# Mutating a minibinder against RimM

The target is ribosome maturation factor RimM from Alphaproteobacteria: MAVKNERVCVGQIGAPHGVRGLVMVRSFTEIPEDIAAYGALTTEDGTELSLELKGAKKSGLIAAIAGIGSREAADLLKGAKLYVERSRLPETEEGEYYHTDLIGIEARDSEGRALGRVVAVHDFGAGDLIEIDPGTGKTVLIPFTKESVPLVDIAGAHMIIEPAPDDFPDAPVETP

The starting binder has 80 residues: QAFRIKIRYRSPEEFFLQFLAIMRILTDEDLTDEEKIELMRDKGVRNAEEVLERFKSSERVRELFYRAYRRAQRYMRRRQ

Predicted starting complex, target first:
């Protein structure tokens, strides 16, 4: 199975702001202003854009886009999602991981036996749950804690799960 | 809505205690929607309205909530 997440969506262009080509930008980063610090951004079709932050409002950031100097030109960009190559994102702190690095990696038990693959990450208000598809039945939700996920190895494309007794009732033990 | 790009570990105790509290609020038939939202916000749930809406509107999402709830209950029994 191939890793598919080469780019990360970090924001979205909103409505034009004023008549000189500024736009509202909704940032999806933890620190919103970081969207302007990653270097070149791309749209879904691969068009490169450079943002320069001009201010902030409750509804988002105000930015200039290189080469965009009119409201008409800004309006054509409304709704565009903004991506950065994964390699341009800053290193995470210990115990931190990007979503895109986790989706698709293999989950294994402490003996190295395959349990399935990560298909989603959820936050239902208490913290993060990792959804693992064992390939044989219903998916399994694992809390993202050191007790239940003692190891994440991004370079090795796997994580180690310490399952509770009923977490994988349908999982085969014969093949990975 | 689903705009976070990073996740980080939480302590299992904090995770499970908060999740049990959220589920008790969500399933309490004596609470109004507004009361549920206020109580979840008091517990630090930033997207309390969205959590309630998802819980109410989708059987698929409720199934995920209940599976996570049973795991939380097992964790807490093991500690007692």
């Amino acid at each position: 199975m191939a890793v598919k997440n080469e780019r990360v969506c970090v924001g979205q262009i909103g409505a034009p702001h004023g008549v000189r080509g500024l736009v509202m930008v909704r940032s999806f980063t933890e620190i919103p202003e970081d969207i302007a610090a990653y270097g070149a951004l791309t749209t879904e079709d691969g068009t490169e854009l450079s943002l320069e932050l001009k201010g902030a409002k409750k509804s988002g950031l105000i930015a200039a886009i290189a080469g965009i100097g009119s409201r008409e030109a800004a309006d054509l960009l409304k709704g565009a999602k903004l991506y950065v190559e994964r390699s341009r994102l800053p290193e995470t702190e210990e115990g931190e991981y990007y979503h895109t690095d986790l989706i698709g990696i293999e989950a294994r038990d402490s003996e190295g036996r395959a349990l399935g693959r990560v298909v989603a990450v959820h936050d239902f208000g208490a913290g993060d749950l990792i959804e693992i598809d064992p390939g044989t039945g219903k998916t399994v939700l694992i809390p993202f804690t050191k007790e239940s996920v003692p190891l994440v190895d991004i370079a090795g494309a796997h994580m180690i799960i310490e399952p509770a007794p009923d977490d994988f009732p349908d999982a085969p033990v014969e093949t990975p | 809505q689903a705009f976070r790009i990073k996740i980080r570990y939480r302590s299992p105790e904090e995770f499970f205690l908060q999740f049990l509290a959220i589920m008790r609020i969500l399933t309490d038939e004596d609470l109004t929607d507004e009361e549920k939202i206020e109580l979840m916000r008091d517990k630090g749930v930033r997207n309390a309205e969205e959590v309630l809406e998802r819980f109410k509107s989708s059987e698929r999402v409720r199934e995920l909530f209940y599976r996570a709830y049973r795991r939380a209950q097992r964790y807490m029994r093991r500690r007692q």

The binder's opening strand runs alongside the target strand containing Glu96, Tyr97 and Tyr98. Its helices cover the target's Phe124–Asp128 loop and the nearby Leu129, Leu141 and Pro143, with acidic target residues around the edges.

All structures and binding changes here are computed, with nothing measured at the bench. Each mutant is built on and compared with the incumbent, the highest-ranking design up to that point.

## 1. What does F15S do?

Binder Phe15, in the first helix, lies across the target's Ala126–Leu129 stretch and Pro143. With serine there, predicted affinity decreases.

Ser15 only grazes target Ala126 and Gly127, and binder Ile22 loses its contact with target Gly125. The large ring probably fills a space that a small polar side chain leaves empty.

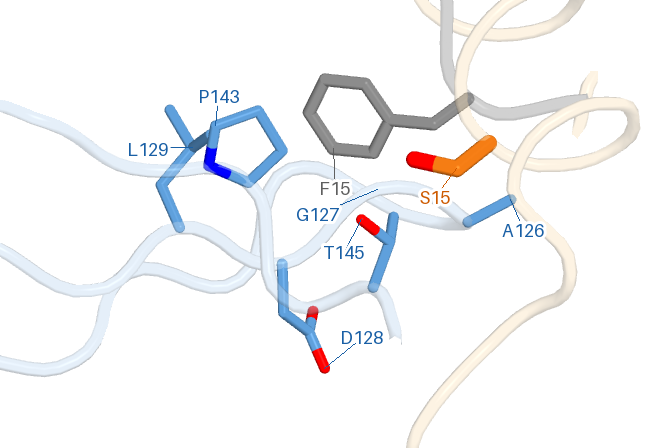
F15S near target Ala126, Gly127, Leu129 and Pro143, with the old side chain gray, the new one orange and target residues blue. Here and below, any dashes link polar atoms that lie close in one sampled model; the text goes by what most predictions agree on, which may be fewer bonds.

## 2. How does S11V/R78E fare?

Binder Ser11, in a loop, brushes target Thr145, while Arg78 in the fourth helix forms a salt bridge with target Glu147. The mutant ranks lower and is dropped.

Neither new residue holds a lasting contact with RimM. Placing a negative charge near an acidic surface could be costly, but the valine may also be responsible.

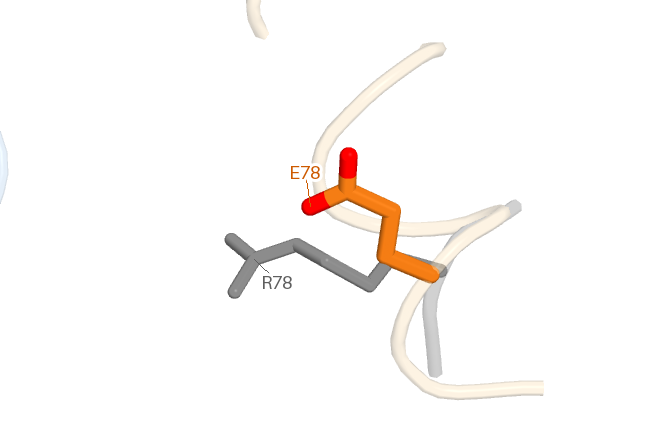
R78E, with the old binder overlaid on the new pose and no target residue near enough to draw.

## 3. What happens with R4M?

Arg4, on the binder's strand, pairs its charge with target Asp123. Methionine leaves predicted affinity about the same, so the incumbent stays.

Met4 settles against target Val8, Val10, Thr29, Tyr38 and Leu89. Meanwhile, binder Ile5 leaves target Val8, and the salt bridges to Asp123 and Glu30 disappear. Gains and losses seem to cancel.

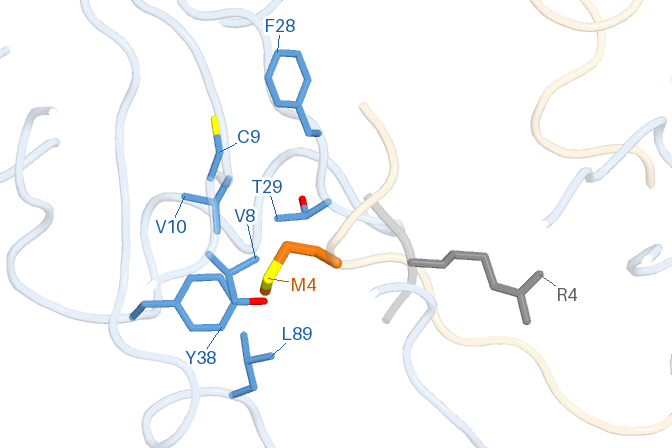
R4M near target Val8, Val10, Thr29, Tyr38 and Leu89, with the old binder overlaid on the new pose.

## 4. Does R71K make a difference?

In the binder's fourth helix, Arg71 rests against target Pro143 and forms a salt bridge with Asp167. Predicted affinity increases, making this mutant the incumbent.

Lys71 retains both interactions and adds a hydrogen bond to the backbone of target Leu141. Its compact charged tip may fit this spot better than arginine's broad one.

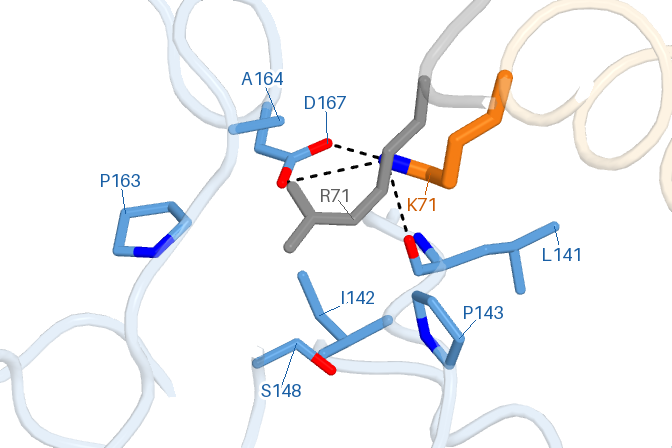
R71K with target Leu141, Pro143 and Asp167.

## 5. Where does R8S/F65M lead?

Binder Arg8, just past the strand, makes salt bridges with target Glu30 and Glu96. Phe65, in the fourth helix, touches target Phe124. The pair ranks higher, and both mutations carry forward.

Met65 still meets Phe124, but the binder is repositioned. Ser8 forms backbone hydrogen bonds with target Phe144 and Lys146, and the strand slides so that binder Ile5 takes over Ile7's pairing with target Tyr97. This new alignment may explain the gain, though neither mutation is tested alone.

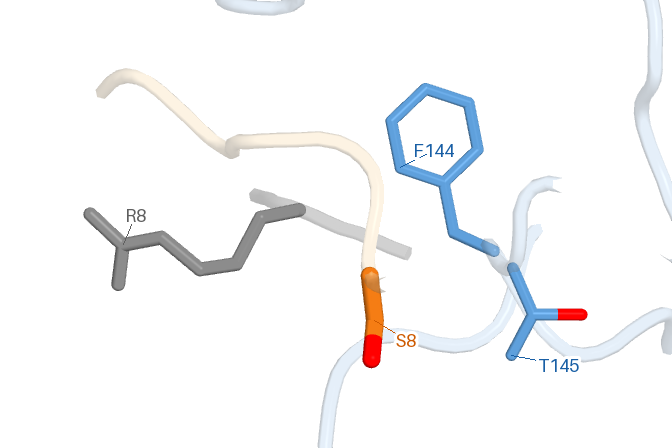
R8S beside target Phe144 and Thr145, with the old binder overlaid on the new pose.

## 6. What comes of A2P/F3E/I5V/P12L?

Binder Ala2 touches target Thr29, and Phe3 meets Phe28 and His99. Ile5 sits against target Leu102, Val121, Asp128 and Phe144, while Pro12, in the first helix, contacts Glu147. Predicted affinity increases, and the whole set joins the incumbent.

Pro2 reaches target Val8, Leu89 and Tyr98, Glu3 adds a backbone bond to Phe28, and Val5 keeps much of isoleucine's footprint. Leu12 spreads over target Pro143, Glu147 and Ser148. Unlike proline, it can donate a backbone hydrogen bond, which may explain its new bond to Glu147. The credit cannot be divided among these mutations.

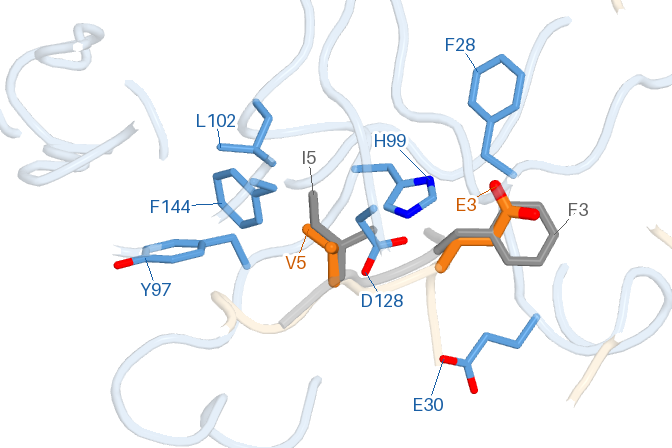
I5V and F3E among target Phe28, Tyr97, His99, Asp128 and Phe144.

## 7. What about P2V/S8A?

Binder Pro2 contacts target Val8, Leu89 and Tyr98, and Ser8 bonds through its backbone to Phe144 and Lys146. The ranking hardly moves, and neither mutation is kept.

Val2 loses touch with Tyr98, while Ala8 reproduces serine's contacts. The backbone appears to do the work at position 8, making the hydroxyl dispensable.

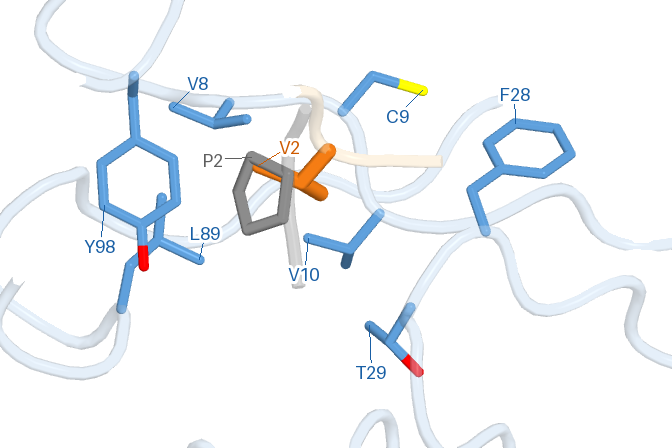
P2V near target Val8, Leu89 and Tyr98.

## 8. How does R78L compare?

Binder Arg78 now forms its salt bridge with target Asp166. Predicted affinity is essentially unchanged with leucine, and the incumbent remains.

Leu78 finds no stable partner. The lost bridge probably contributes little, as is common for charge pairs at an interface's watery rim.

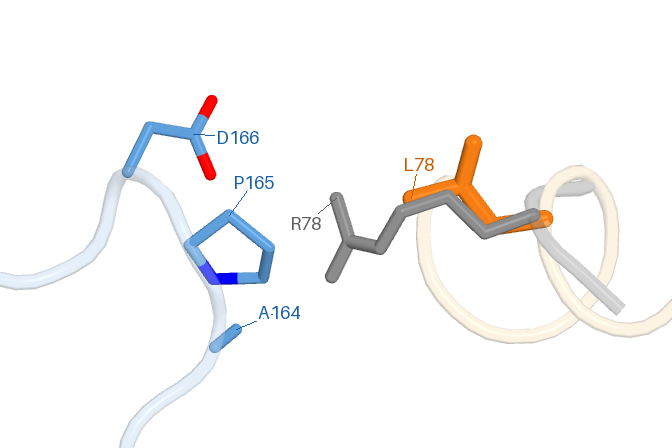
R78L near target Ala164, Pro165 and Asp166.

## 9. What does I22L change?

Ile22, in the binder's first helix, leans on target Gly125 and Ala126. This mutant ranks level with the incumbent and is set aside.

Leu22 keeps only the Gly125 contact. Either branched hydrophobic side chain seems adequate against this loop.

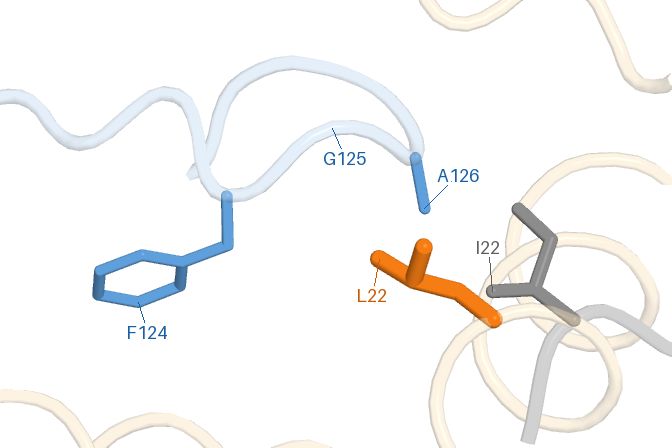
I22L beside target Phe124, Gly125 and Ala126.

## 10. What is the effect of K71W?

Binder Lys71 lies against target Leu141 and pairs with Asp167. Predicted affinity decreases sharply, so lysine stays.

Trp71 touches target Ile142, Pro143, Ser148 and Ala164, but offers Asp167 a hydrogen bond in place of the salt bridge. The binder also moves, and its tip loses contacts with target Glu30, Leu89 and Pro90. Since arginine and lysine both serve better, this position likely needs a flexible, positive side chain.

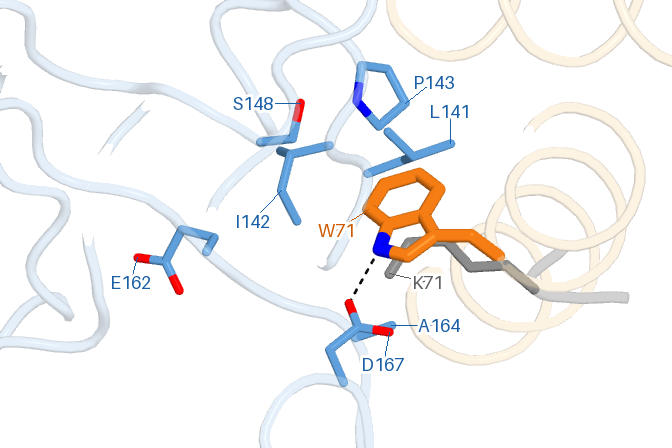
K71W among target Ile142, Pro143, Ser148, Ala164 and Asp167.

## 11. Does Y75F matter?

Tyr75, in the binder's fourth helix, makes only glancing contact with target Glu147. Removing its hydroxyl has no appreciable effect on the ranking, and the mutation is not adopted.

Phe75 makes no consistent contact, suggesting that this position is peripheral.

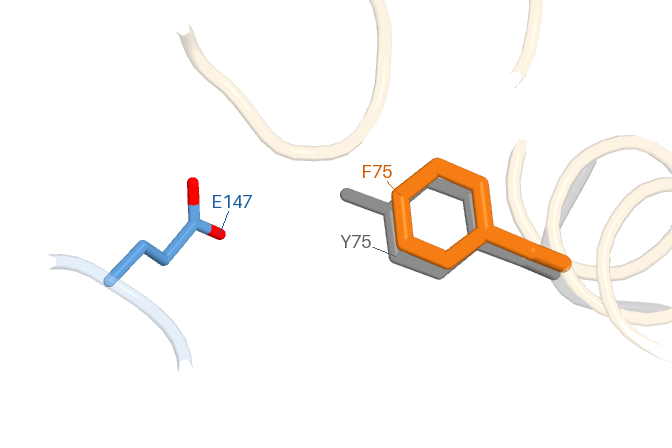
Y75F with target Glu147.

## 12. What follows from V5A?

Binder Val5 pairs its backbone with target Tyr97 and contacts His99, Val121, Asp128 and Phe144. Predicted affinity holds roughly steady, leaving the incumbent in place.

Ala5 gives up His99 and Val121 but preserves the rest. Strand pairing may count for more here than side-chain size.

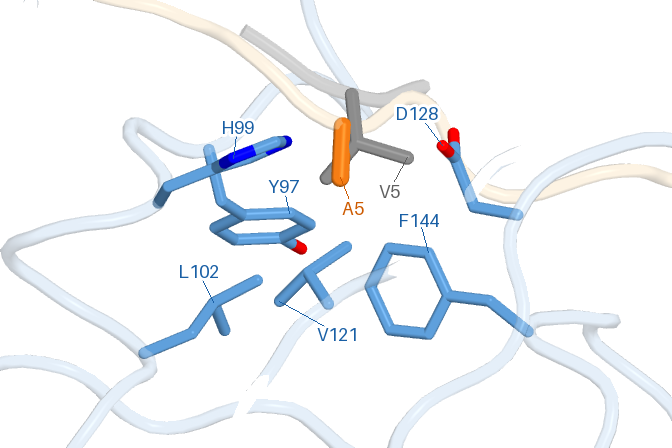
V5A near target Tyr97, His99, Val121, Asp128 and Phe144.

## 13. How does K6H/V45K/R74K/R78N turn out?

Lys6, on the binder's strand, forms a salt bridge with target Glu93, and loop residue Val45 touches Gly125. Binder Arg74 and Arg78 both pair with target Asp166. The combination ranks lower and is discarded.

His6 hydrogen-bonds to target Glu96, Lys45 bonds to the Gly125 backbone, and Lys74 keeps its bridge, while Asn78 disengages. Binder Phe15 and Ile22 also lose contacts with the target's Gly125–Ala126 segment. That loosening or the lost Glu93 bridge might explain the decline, but no single mutation can be blamed.

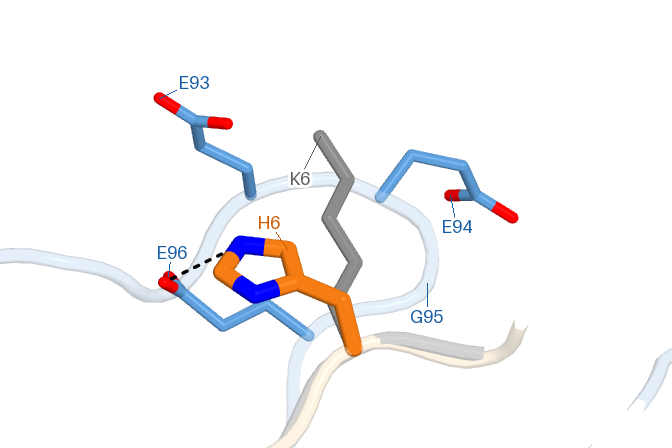
K6H beside target Glu93, Gly95 and Glu96.

## 14. What does A68E bring?

Ala68, in the binder's fourth helix, scarcely reaches target Leu129 and Leu141. Predicted affinity shows little change, and alanine is retained.

Glu68 does rest against Leu141. Any benefit from its longer reach may be offset by putting a charge beside hydrophobic residues.

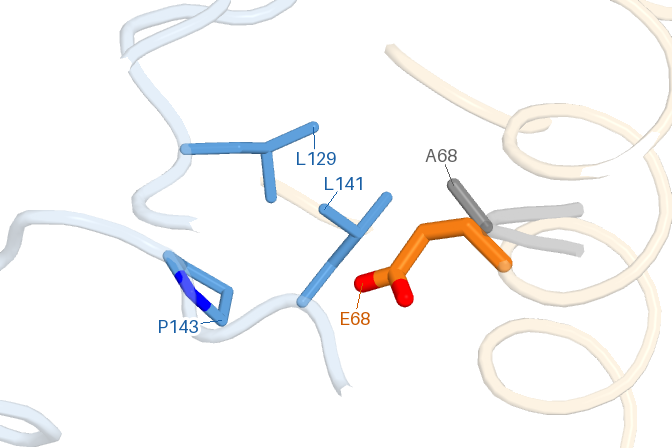
A68E near target Leu129, Leu141 and Pro143.

## 15. Where does Q1M/P2F/L64M/R74N rank?

At the binder's tip, Gln1 contacts target Glu30 and Pro90, and Pro2 meets Val8, Leu89 and Tyr98. In the fourth helix, Leu64 touches target His122, Phe124 and Leu141, and Arg74 pairs with Asp166. The mutant ranks about even with the incumbent, which stays.

Phe2 picks up target Val10 and Thr29 but leaves Tyr98, and Met64 loses Leu141. Met1 and Asn74 only skim the surface. These positions may be tolerant, or opposing effects may be hidden.

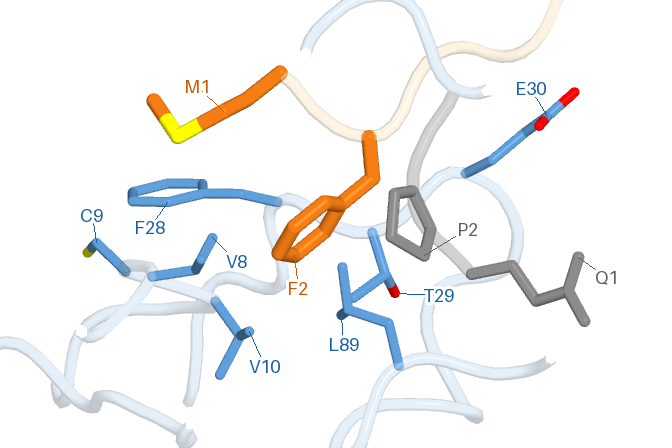
P2F and Q1M near target Val8, Val10, Thr29, Glu30 and Leu89.

## 16. What results from R10A/N47E/R60Y/R67P?

In the binder's loops, Arg10 hydrogen-bonds to the backbone of target Ala126, and Asn47 lightly touches Asp123 and Gly125. In its fourth helix, Arg60 forms a salt bridge with target Glu131, and Arg67 hydrogen-bonds to Thr139. Predicted affinity decreases, so none of these mutations survives.

The binder sits differently, with Ala10 bonding to the backbone of target Phe144 and Tyr60 to Glu131. Glu47 and Pro67 lack steady partners. Plausible causes include a helix disturbed by proline and less positive charge facing an acidic site, but these cannot be separated.

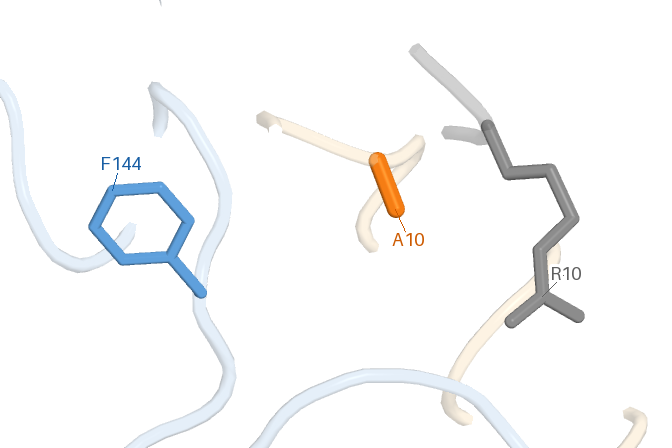
R10A beside target Phe144, with the old binder overlaid on the new pose.

## 17. What does A68L do?

Binder Ala68 again offers only slight contact with target Leu129 and Leu141. With leucine, the design ranks higher and becomes the incumbent.

Leu68 nestles against both target leucines. Alanine seems too short and glutamate too polar to gain much from this patch, whereas leucine combines reach with hydrophobicity.

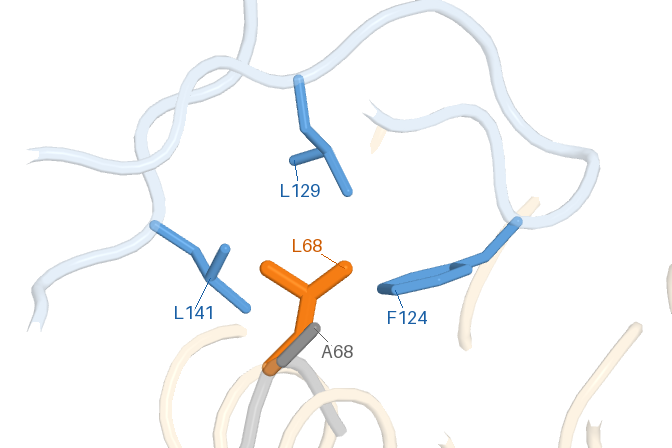
A68L with target Phe124, Leu129 and Leu141.

## What RimM wants from a binder

The best design carries A2P/F3E/I5V/R8S/P12L/F65M/A68L/R71K. It ranks far higher than the start, and its interface is predicted with confidence.

Its sequence is: QPERVKISYRSLEEFFLQFLAIMRILTDEDLTDEEKIELMRDKGVRNAEEVLERFKSSERVRELMYRLYRKAQRYMRRRQ

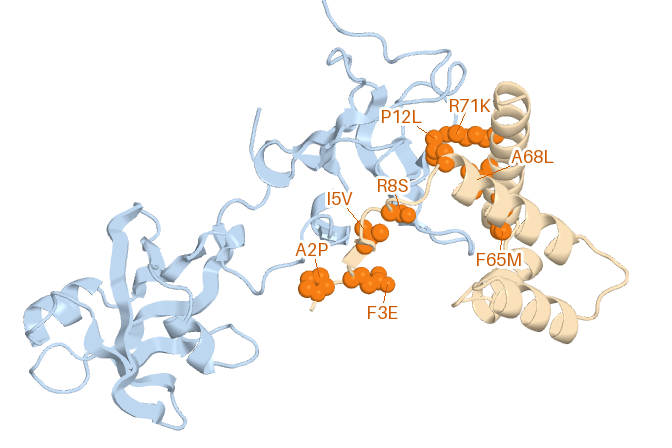
The final complex, with the target pale blue, the binder pale orange and side chains that differ from the start as orange spheres.

The predictions favor a hydrophobic center, with binder Phe15 covering target Ala126, Gly127, Leu129 and Pro143, and binder Leu68 meeting target Leu129 and Leu141. Beside it, they favor lysine at binder position 71, reaching the target's Leu141 backbone and Asp167. Each of these choices is supported by a single mutation.

The favored models also pair binder residues 3–8 with the target backbone at His99, Tyr97, Gly95, Phe144 and Lys146, and small side chains suffice at positions 5 and 8. Binder Leu12 near target Pro143 and Met65 against Phe124 belong to this arrangement, though their individual value is unknown. Modest substitutions at binder positions 22 and 75, or leucine at 78, change little.

The clearest things to avoid are a small polar residue at binder position 15 and a bulky aromatic at 71. More tentatively, the predictions discourage removing several positive charges at once from the face that meets RimM's acidic rim.